# Mutations in a minibinder against a C2 domain-containing protein

The target is a C2 domain-containing protein from Mesangiospermae.

Target sequence: MPQGTLEVHLVSASGLENTDFLFNMDAYCILTCHNQEKKSKVASGEGSKPKWDETFLFKVTDNVTELKIRIMDKDTFTADDFVGEVRIPLEPVFEEDMVEPTSYNVVKDEKYCGGVRVGLKFTHQRHRETEYSGEEFGGYRESSKEEREEFGE

Starting binder sequence: MRRRTLEEILALMRAAAAEAAADGLVPVFFRLHDGGKSLEAFIYRRRRGRRRGQLLSQQDVVPIDEAAEFIEEVLAEARRLREELRRR

Folding the sequences together gives this model.
Amino acid sequence: MPQGTLEVHLVSASGLENTDFLFNMDAYCILTCHNQEKKSKVASGEGSKPKWDETFLFKVTDNVTELKIRIMDKDTFTADDFVGEVRIPLEPVFEEDMVEPTSYNVVKDEKYCGGVRVGLKFTHQRHRETEYSGEEFGGYRESSKEEREEFGE
Amino acid sequence: MRRRTLEEILALMRAAAAEAAADGLVPVFFRLHDGGKSLEAFIYRRRRGRRRGQLLSQQDVVPIDEAAEFIEEVLAEARRLREELRRR
């Protein structure tokens, strides 16, 4: 069971010419890893080739198998439109620590319609509680700011 | 022909992933889409000594009714790629 930090580099999307509603698109992404959800910026004025170049960190503490990315088209006056979704297997990055940036096909209505470029890195968590158990333990560990609070980096 | 129970398809997916994983060079993964109505596959390359996985191919999204044939095609492609990588 992998535990650690998944780093997701959301780069860009392309090949969106096959959907009419994307010609005026202000695209953003909703990234979901198990029960964690994060949103990208809106790529305003970039049409069918949005660029985000954003990095997201997810904690992996359960048996997680995929990263889901839902692409949405932001609308000022109506509900945002669903563009499509990407489901990326995480087993490769858990085993190899990194999966090279590549374009993953966007799926909508049982077919491919464009792609999203994503890079993945996974940093395995060693069992740090044993190493730091000599630190303060006040019965209530609010300062156990997981990640790198103790390490500071 | 009627290979269509979800349980049978899941068993085929698990067997295919296990076969590909046993060799370790070209693992395959499957994902369901559209509420389970369609199936997608991914073929990866495991990079010896570098710990950098590479997506080699993202196979079609097919209706779940076609999953059994699709899974066999994915495995055949993974075997072909594995042979190419081993020739080095």
């Amino acid at each position: 069971m992998p535990q650690g930090t998944l780093e997701v580099h959301l780069v860009s999307a392309s090949g969106l010419e096959n959907t009419d509603f994307l010609f005026n698109m202000d695209a953003y992404c909703i990234l979901t890893c198990h029960n964690q959800e994060k949103k990208s910026k809106v790529a305003s004025g970039e049409g069918s080739k949005p660029k985000w170049d954003e990095t997201f960190l997810f904690k992996v503490t359960d048996n997680v198998t995929e990263l889901k990315i839902r692409i949405m088209d932001k609308d000022t006056f109506t509900a945002d439109d669903f563009v499509g979704e990407v489901r990326i297997p995480l087993e490769p990055v858990f085993e190899e620590d990194m999966v090279e940036p590549t374009s993953y096909n966007v799926v909508k209505d049982e077919k491919y319609c464009g792609g999203v470029r994503v890079g993945l890195k996974f940093t395995h968590q060693r069992h740090r509680e044993t190493e730091y158990s000599g630190e303060e333990f006040g019965g209530y560990r609010e300062s156990s700011k997981e990640e790198r609070e103790e390490f500071g980096e | 022909m009627r290979r269509r129970t979800l349980e049978e398809i899941l068993a085929l997916m698990r067997a295919a992933a296990a076969e590909a994983a046993a060799d370790g060079l070209v693992p395959v993964f499957f994902r369901l889409h559209d509420g389970g109505k369609s199936l997608e596959a991914f073929i990866y390359r495991r990079r010896r000594g570098r710990r950098r996985g590479q997506l080699l191919s993202q196979q079609d999204v097919v209706p779940i009714d076609e999953a059994a044939e699709f899974i066999e095609e994915v495995l055949a492609e993974a075997r072909r790629l594995r042979e190419e990588l081993r020739r080095r």

All structures and binding outcomes here are predictions from a modeled interface, not measurements.

## 1. Gly53Trp

With Gly53Trp, in the binder's third strand, predicted affinity falls below that of the starting design. Gly53 forms backbone-to-backbone hydrogen bonds with target Met98 and Glu100. Tryptophan gives these up, instead lying against target Pro92, Glu95 and Glu96 and hydrogen bonding to the Pro92 backbone. The bulky ring probably keeps the two main chains from pairing, and its new contacts do not appear to compensate. The starting design remains the running best.

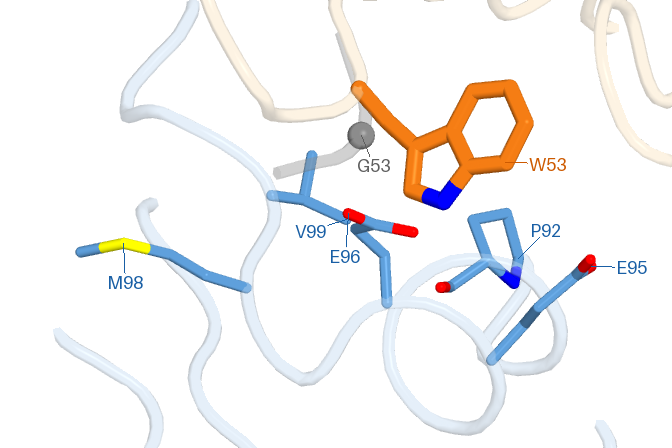
Gly53Trp, with the old side chain in gray, the new one in orange, and target Pro92, Glu95, Glu96, Met98 and Val99 in blue. These views use one predicted model apiece and draw its polar contacts as dashes; some don't hold up in repeat predictions, and the text doesn't count them.

## 2. Phe42Thr

Phe42Thr, in the binder's second strand, is predicted to be very harmful. The phenylalanine rests on target Pro89, whereas the threonine design cannot be placed reliably on the target. Aromatic rings stack well against proline, and a small polar side chain plausibly leaves that surface uncovered.

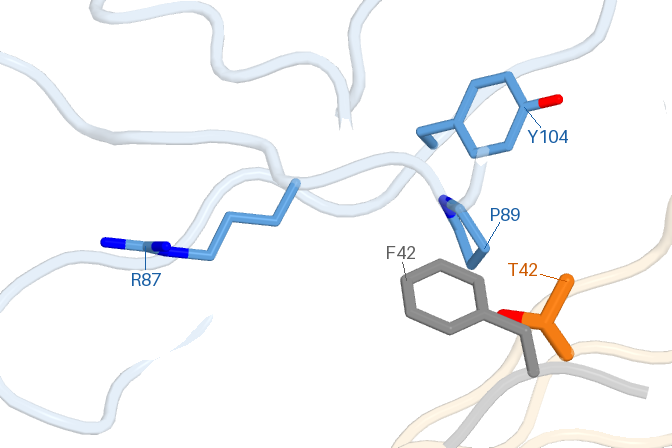
Phe42Thr beside target Arg87, Pro89 and Tyr104.

## 3. Phe42Ile

At the same binder position, Phe42Ile gives a much lower predicted affinity than the running best. No dependable bound arrangement emerges, although isoleucine is nonpolar. Taken with the threonine result, this suggests that greasiness alone is not enough: target Pro89 may need the reach and flat face of a ring, which neither β-branched residue offers.

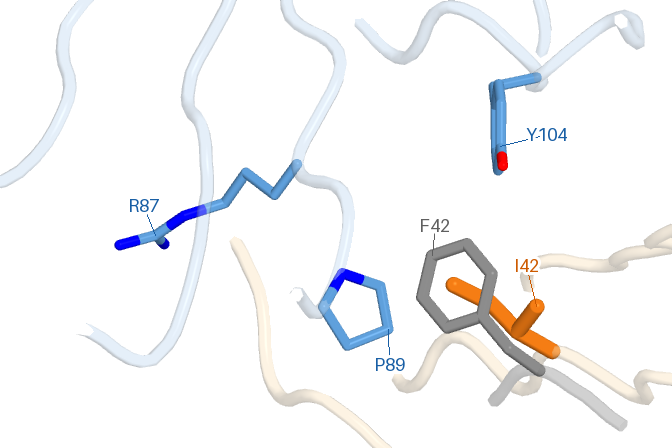
Phe42Ile with target Arg87, Pro89 and Tyr104.

## 4. Glu40Asp

Predicted affinity falls sharply with Glu40Asp, in the binder's second strand. Glu40 lies against target Tyr112 and hydrogen bonds to it. Aspartate keeps the charge but is one methylene shorter, so lost reach is a likely cause, though this design's placement is too uncertain to confirm it.

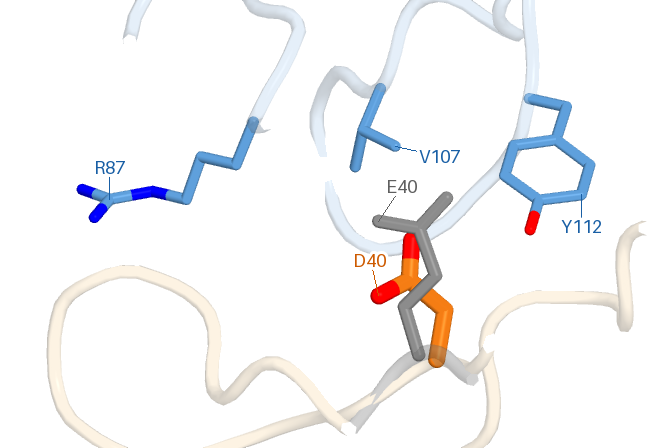
Glu40Asp laid onto the earlier design's pose, near target Arg87, Val107 and Tyr112.

## 5. Gly53Tyr and Leu55Arg

The design combining Gly53Tyr and Leu55Arg, both in the binder's third strand, is far inferior by the score. In the running best, Gly53 pairs with the target backbone and Leu55 sits against target Thr102 and Tyr104; the mutant has no well-defined binding mode. Tyrosine may obstruct the pairing, as tryptophan seems to, and arginine puts a charge where a nonpolar side chain sat. Either or both could be responsible.

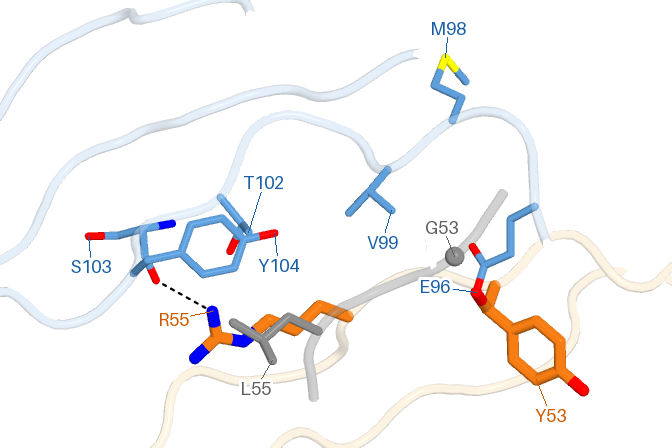
Gly53Tyr and Leu55Arg among target residues including Met98, Val99, Thr102 and Tyr104.

## 6. Phe29Lys and His33Tyr

Phe29Lys and His33Tyr, in the binder's first strand, are together expected to hurt. Phe29 covers target Pro89, Glu91 and Pro92, while His33 meets target Arg87 and Val107. The model leaves the new contacts unresolved. Losing a ring over the prolines and crowding position 33 are both plausible costs, but this design cannot separate them.

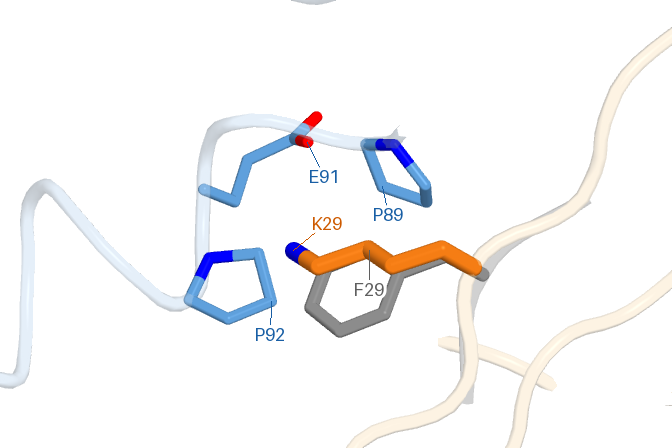
Phe29Lys superimposed on the earlier design's pose, with target Pro89, Glu91 and Pro92.

## 7. Tyr44Ile

Predicted affinity is much lower with Tyr44Ile, in the binder's second strand. Tyr44 spans target Pro89 and Pro92, and with isoleucine no trustworthy complex is obtained. As at position 42, a branched aliphatic side chain seems a poor substitute for a broad ring against proline. The running best is still the starting design.

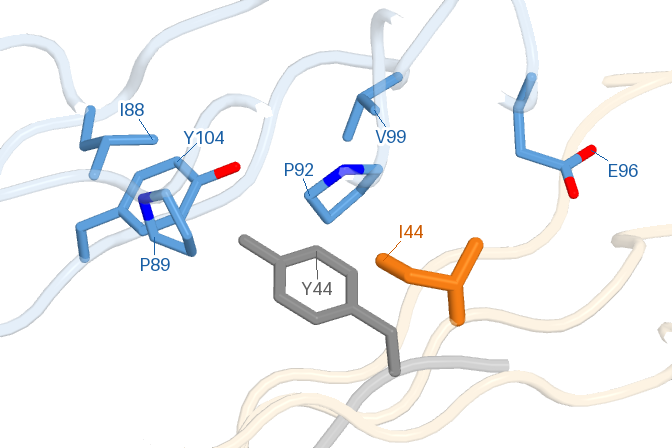
Tyr44Ile facing target residues including Pro89, Pro92, Val99 and Tyr104.

## 8. Ala17Lys

With Ala17Lys, in the binder's first helix, predicted affinity rises. Alanine makes no lasting contact with the target, but lysine reaches target Glu91 to form a salt bridge. Elsewhere, the backbone of binder Val61 gains a hydrogen bond to target Tyr112. The benefit probably comes from adding a charge pair at a previously unused position. This design becomes the running best.

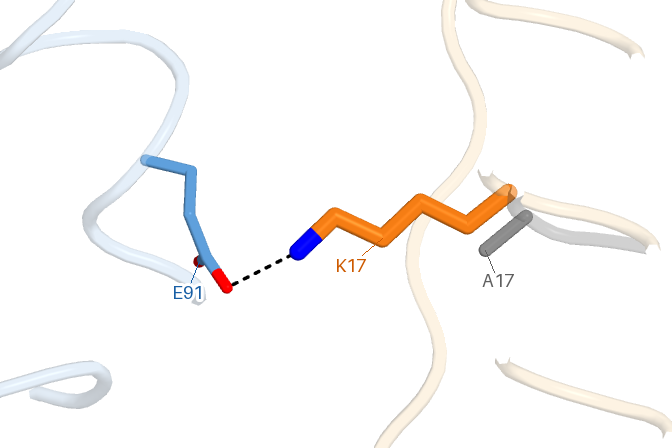
Ala17Lys and target Glu91.

## 9. Asp34Ala

Asp34Ala, in a binder loop, is predicted to be harmless but brings no gain. In the running best, Asp34 touches target Asp109 and Glu110 and hydrogen bonds to their backbone. Alanine loses these contacts and the binder shifts, altering how its Phe29 and Arg31 meet the target. The lost bonds may be offset by removing a negative charge from beside an acidic loop. The mutation is not kept.

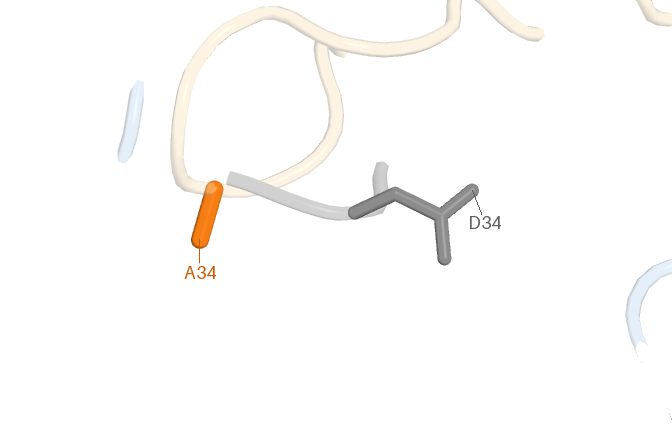
Asp34Ala, with the old binder laid onto the new pose and no target residue near enough to draw.

## 10. Arg52Glu and Gln54Phe

Arg52Glu and Gln54Phe, in the binder's third strand, yield a design that is inferior by the score. Arg52 leans on target Met98, which glutamate only grazes. Gln54 hardly reaches target Glu100, whereas phenylalanine settles against target Pro92 and Glu96.

Binder Tyr44 and Leu56 also gain contacts, but the losses include the salt bridge from binder Arg51 to target Asp97 and the backbone bond from binder Gly53 to target Met98. Charge reversal beside an acidic loop, or displacement by the new ring, could explain the result. Neither mutation is retained.

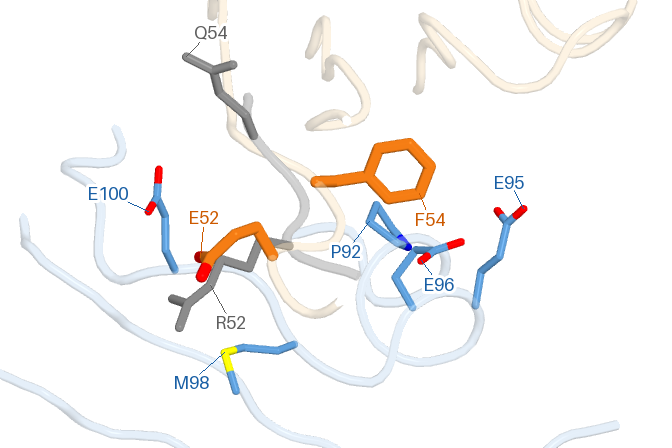
Arg52Glu and Gln54Phe near target Pro92, Glu95, Glu96, Met98 and Glu100.

## 11. Arg31Ala

Arg31Ala, in the binder's first strand, is predicted to be helpful. Arg31 forms salt bridges with target Glu66 and Glu91, hydrogen bonds to the target backbone at Thr65, and lies along target Glu66, Arg87 and Pro89. Alanine keeps only the Arg87 contact, and binder Arg46, Asp60 and Val61 also lose interactions.

These losses do not explain the improvement. Possibly a long cationic side chain is costly to confine beside the target's own Arg87. Ala31 joins Lys17 in the running best.

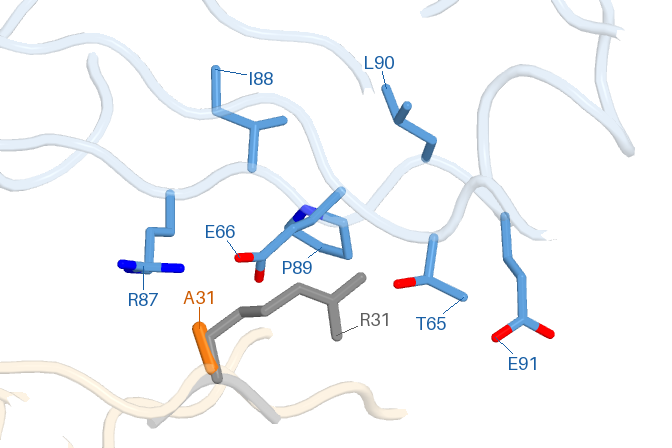
Arg31Ala amid target residues including Thr65, Glu66, Arg87, Pro89 and Glu91.

## 12. Arg48Pro and Gly53Ser

The design pairing Arg48Pro, in a binder loop, with Gly53Ser, in the third strand, is superior by the score. Position 48 only brushes target Glu96 before and after, and serine preserves the backbone hydrogen bonds to target Met98 and Glu100. Binder Arg47 loses a backbone hydrogen bond to target Glu96.

No new contact accounts for the gain. Proline may stiffen the loop, and serine may steady the strand while staying small enough for pairing, but neither can be credited alone. Both are carried forward.

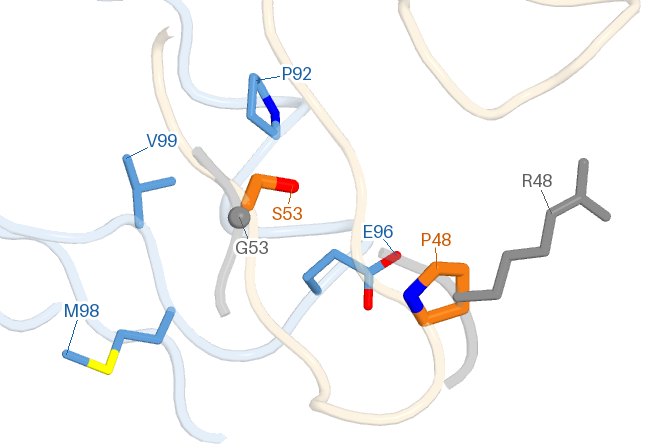
Arg48Pro and Gly53Ser with target Pro92, Glu96, Met98 and Val99.

## 13. Ala21Arg

Predicted affinity is essentially unchanged by Ala21Arg, in the binder's first helix. Alanine has no persistent partner, while arginine forms salt bridges with target Glu91 and Glu95. Binder Lys17 already engages Glu91, so another cation nearby may add too little to repay its loss of water and mobility. The running best keeps Ala21.

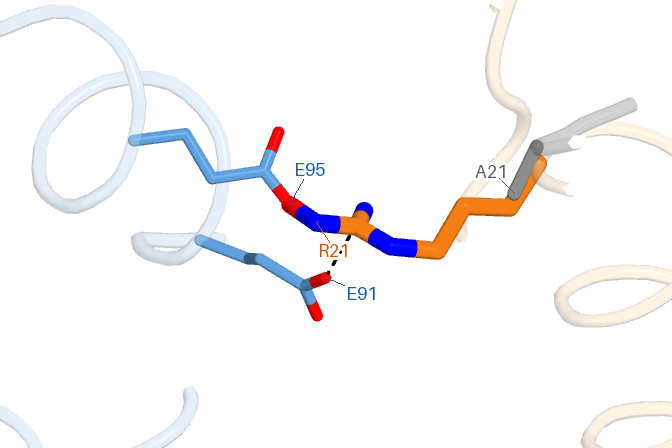
Ala21Arg opposite target Glu91 and Glu95.

## 14. Phe29Tyr

Phe29Tyr, in the binder's first strand, is expected neither to help nor to hurt. Tyrosine covers target Pro89, Glu91 and Pro92 just as phenylalanine does, and binder Glu40 regains contact with target Tyr112. The ring appears to be what matters, with the hydroxyl merely tolerated. Phe29 stays.

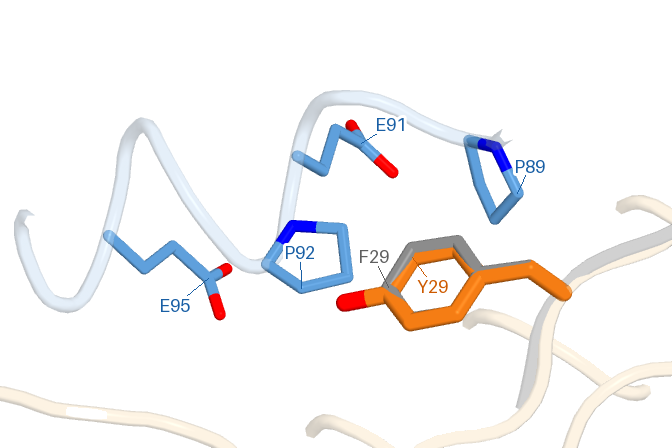
Phe29Tyr, with the old binder laid onto the new pose, beside target Pro89, Glu91, Pro92 and Glu95.

## 15. Gln58Tyr

Gln58Tyr, in the binder's third strand, leaves the design about level with the running best by the score. Glutamine lies against target Tyr104 and Asn105 and hydrogen bonds to the Asn105 backbone. Tyrosine makes only a hydrogen bond from its own backbone to Asn105, which suggests that the glutamine's contacts are dispensable. The mutation is not adopted.

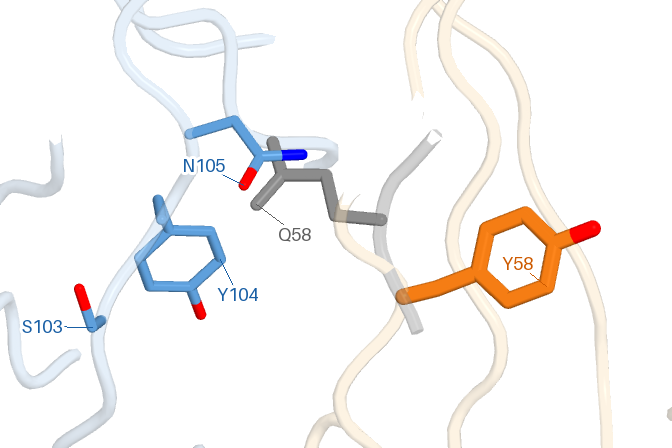
Gln58Tyr alongside target Ser103, Tyr104 and Asn105.

## The resulting design and what the target favors

The best overall is design 12, which carries Ala17Lys, Arg31Ala, Arg48Pro and Gly53Ser. Its predicted affinity is far higher than that of the starting design, and its interface is modeled with confidence.

Final binder sequence: MRRRTLEEILALMRAAKAEAAADGLVPVFFALHDGGKSLEAFIYRRRPGRRRSQLLSQQDVVPIDEAAEFIEEVLAEARRLREELRRR

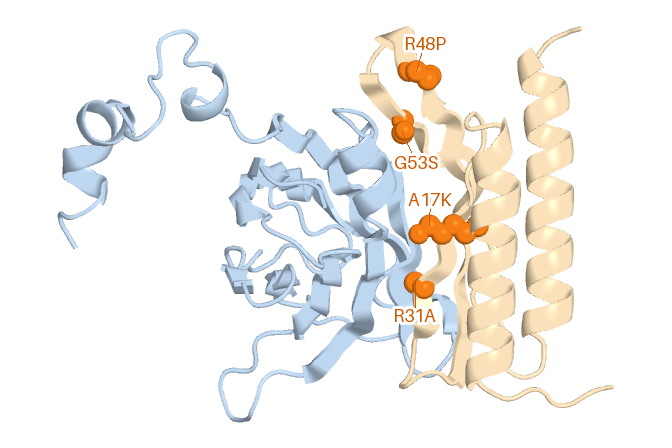
The whole final complex, with the target in pale blue, the binder in pale orange and the side chains that differ from the start as orange spheres.

The predictions favor aromatic rings at binder positions 29, 42 and 44, over the patch formed by target Pro89 and Pro92; phenylalanine and tyrosine serve about equally at 29. They also favor the length of glutamate at 40, lysine at 17 to meet target Glu91, and alanine over arginine at 31. Position 53 does best with a small residue that allows backbone pairing with target Met98 and Glu100, here serine accompanied by proline at 48. Keeping binder His33, Arg52 and Leu55 is prudent, although the evidence comes only from paired mutations.

The predictions disfavor β-branched replacements at binder positions 42 and 44, aspartate at 40, large rings at 53 and, less certainly, an acidic residue at 52. Positions 21, 34 and 58 tolerate the mutations tried, so a contact gained or lost need not change predicted affinity.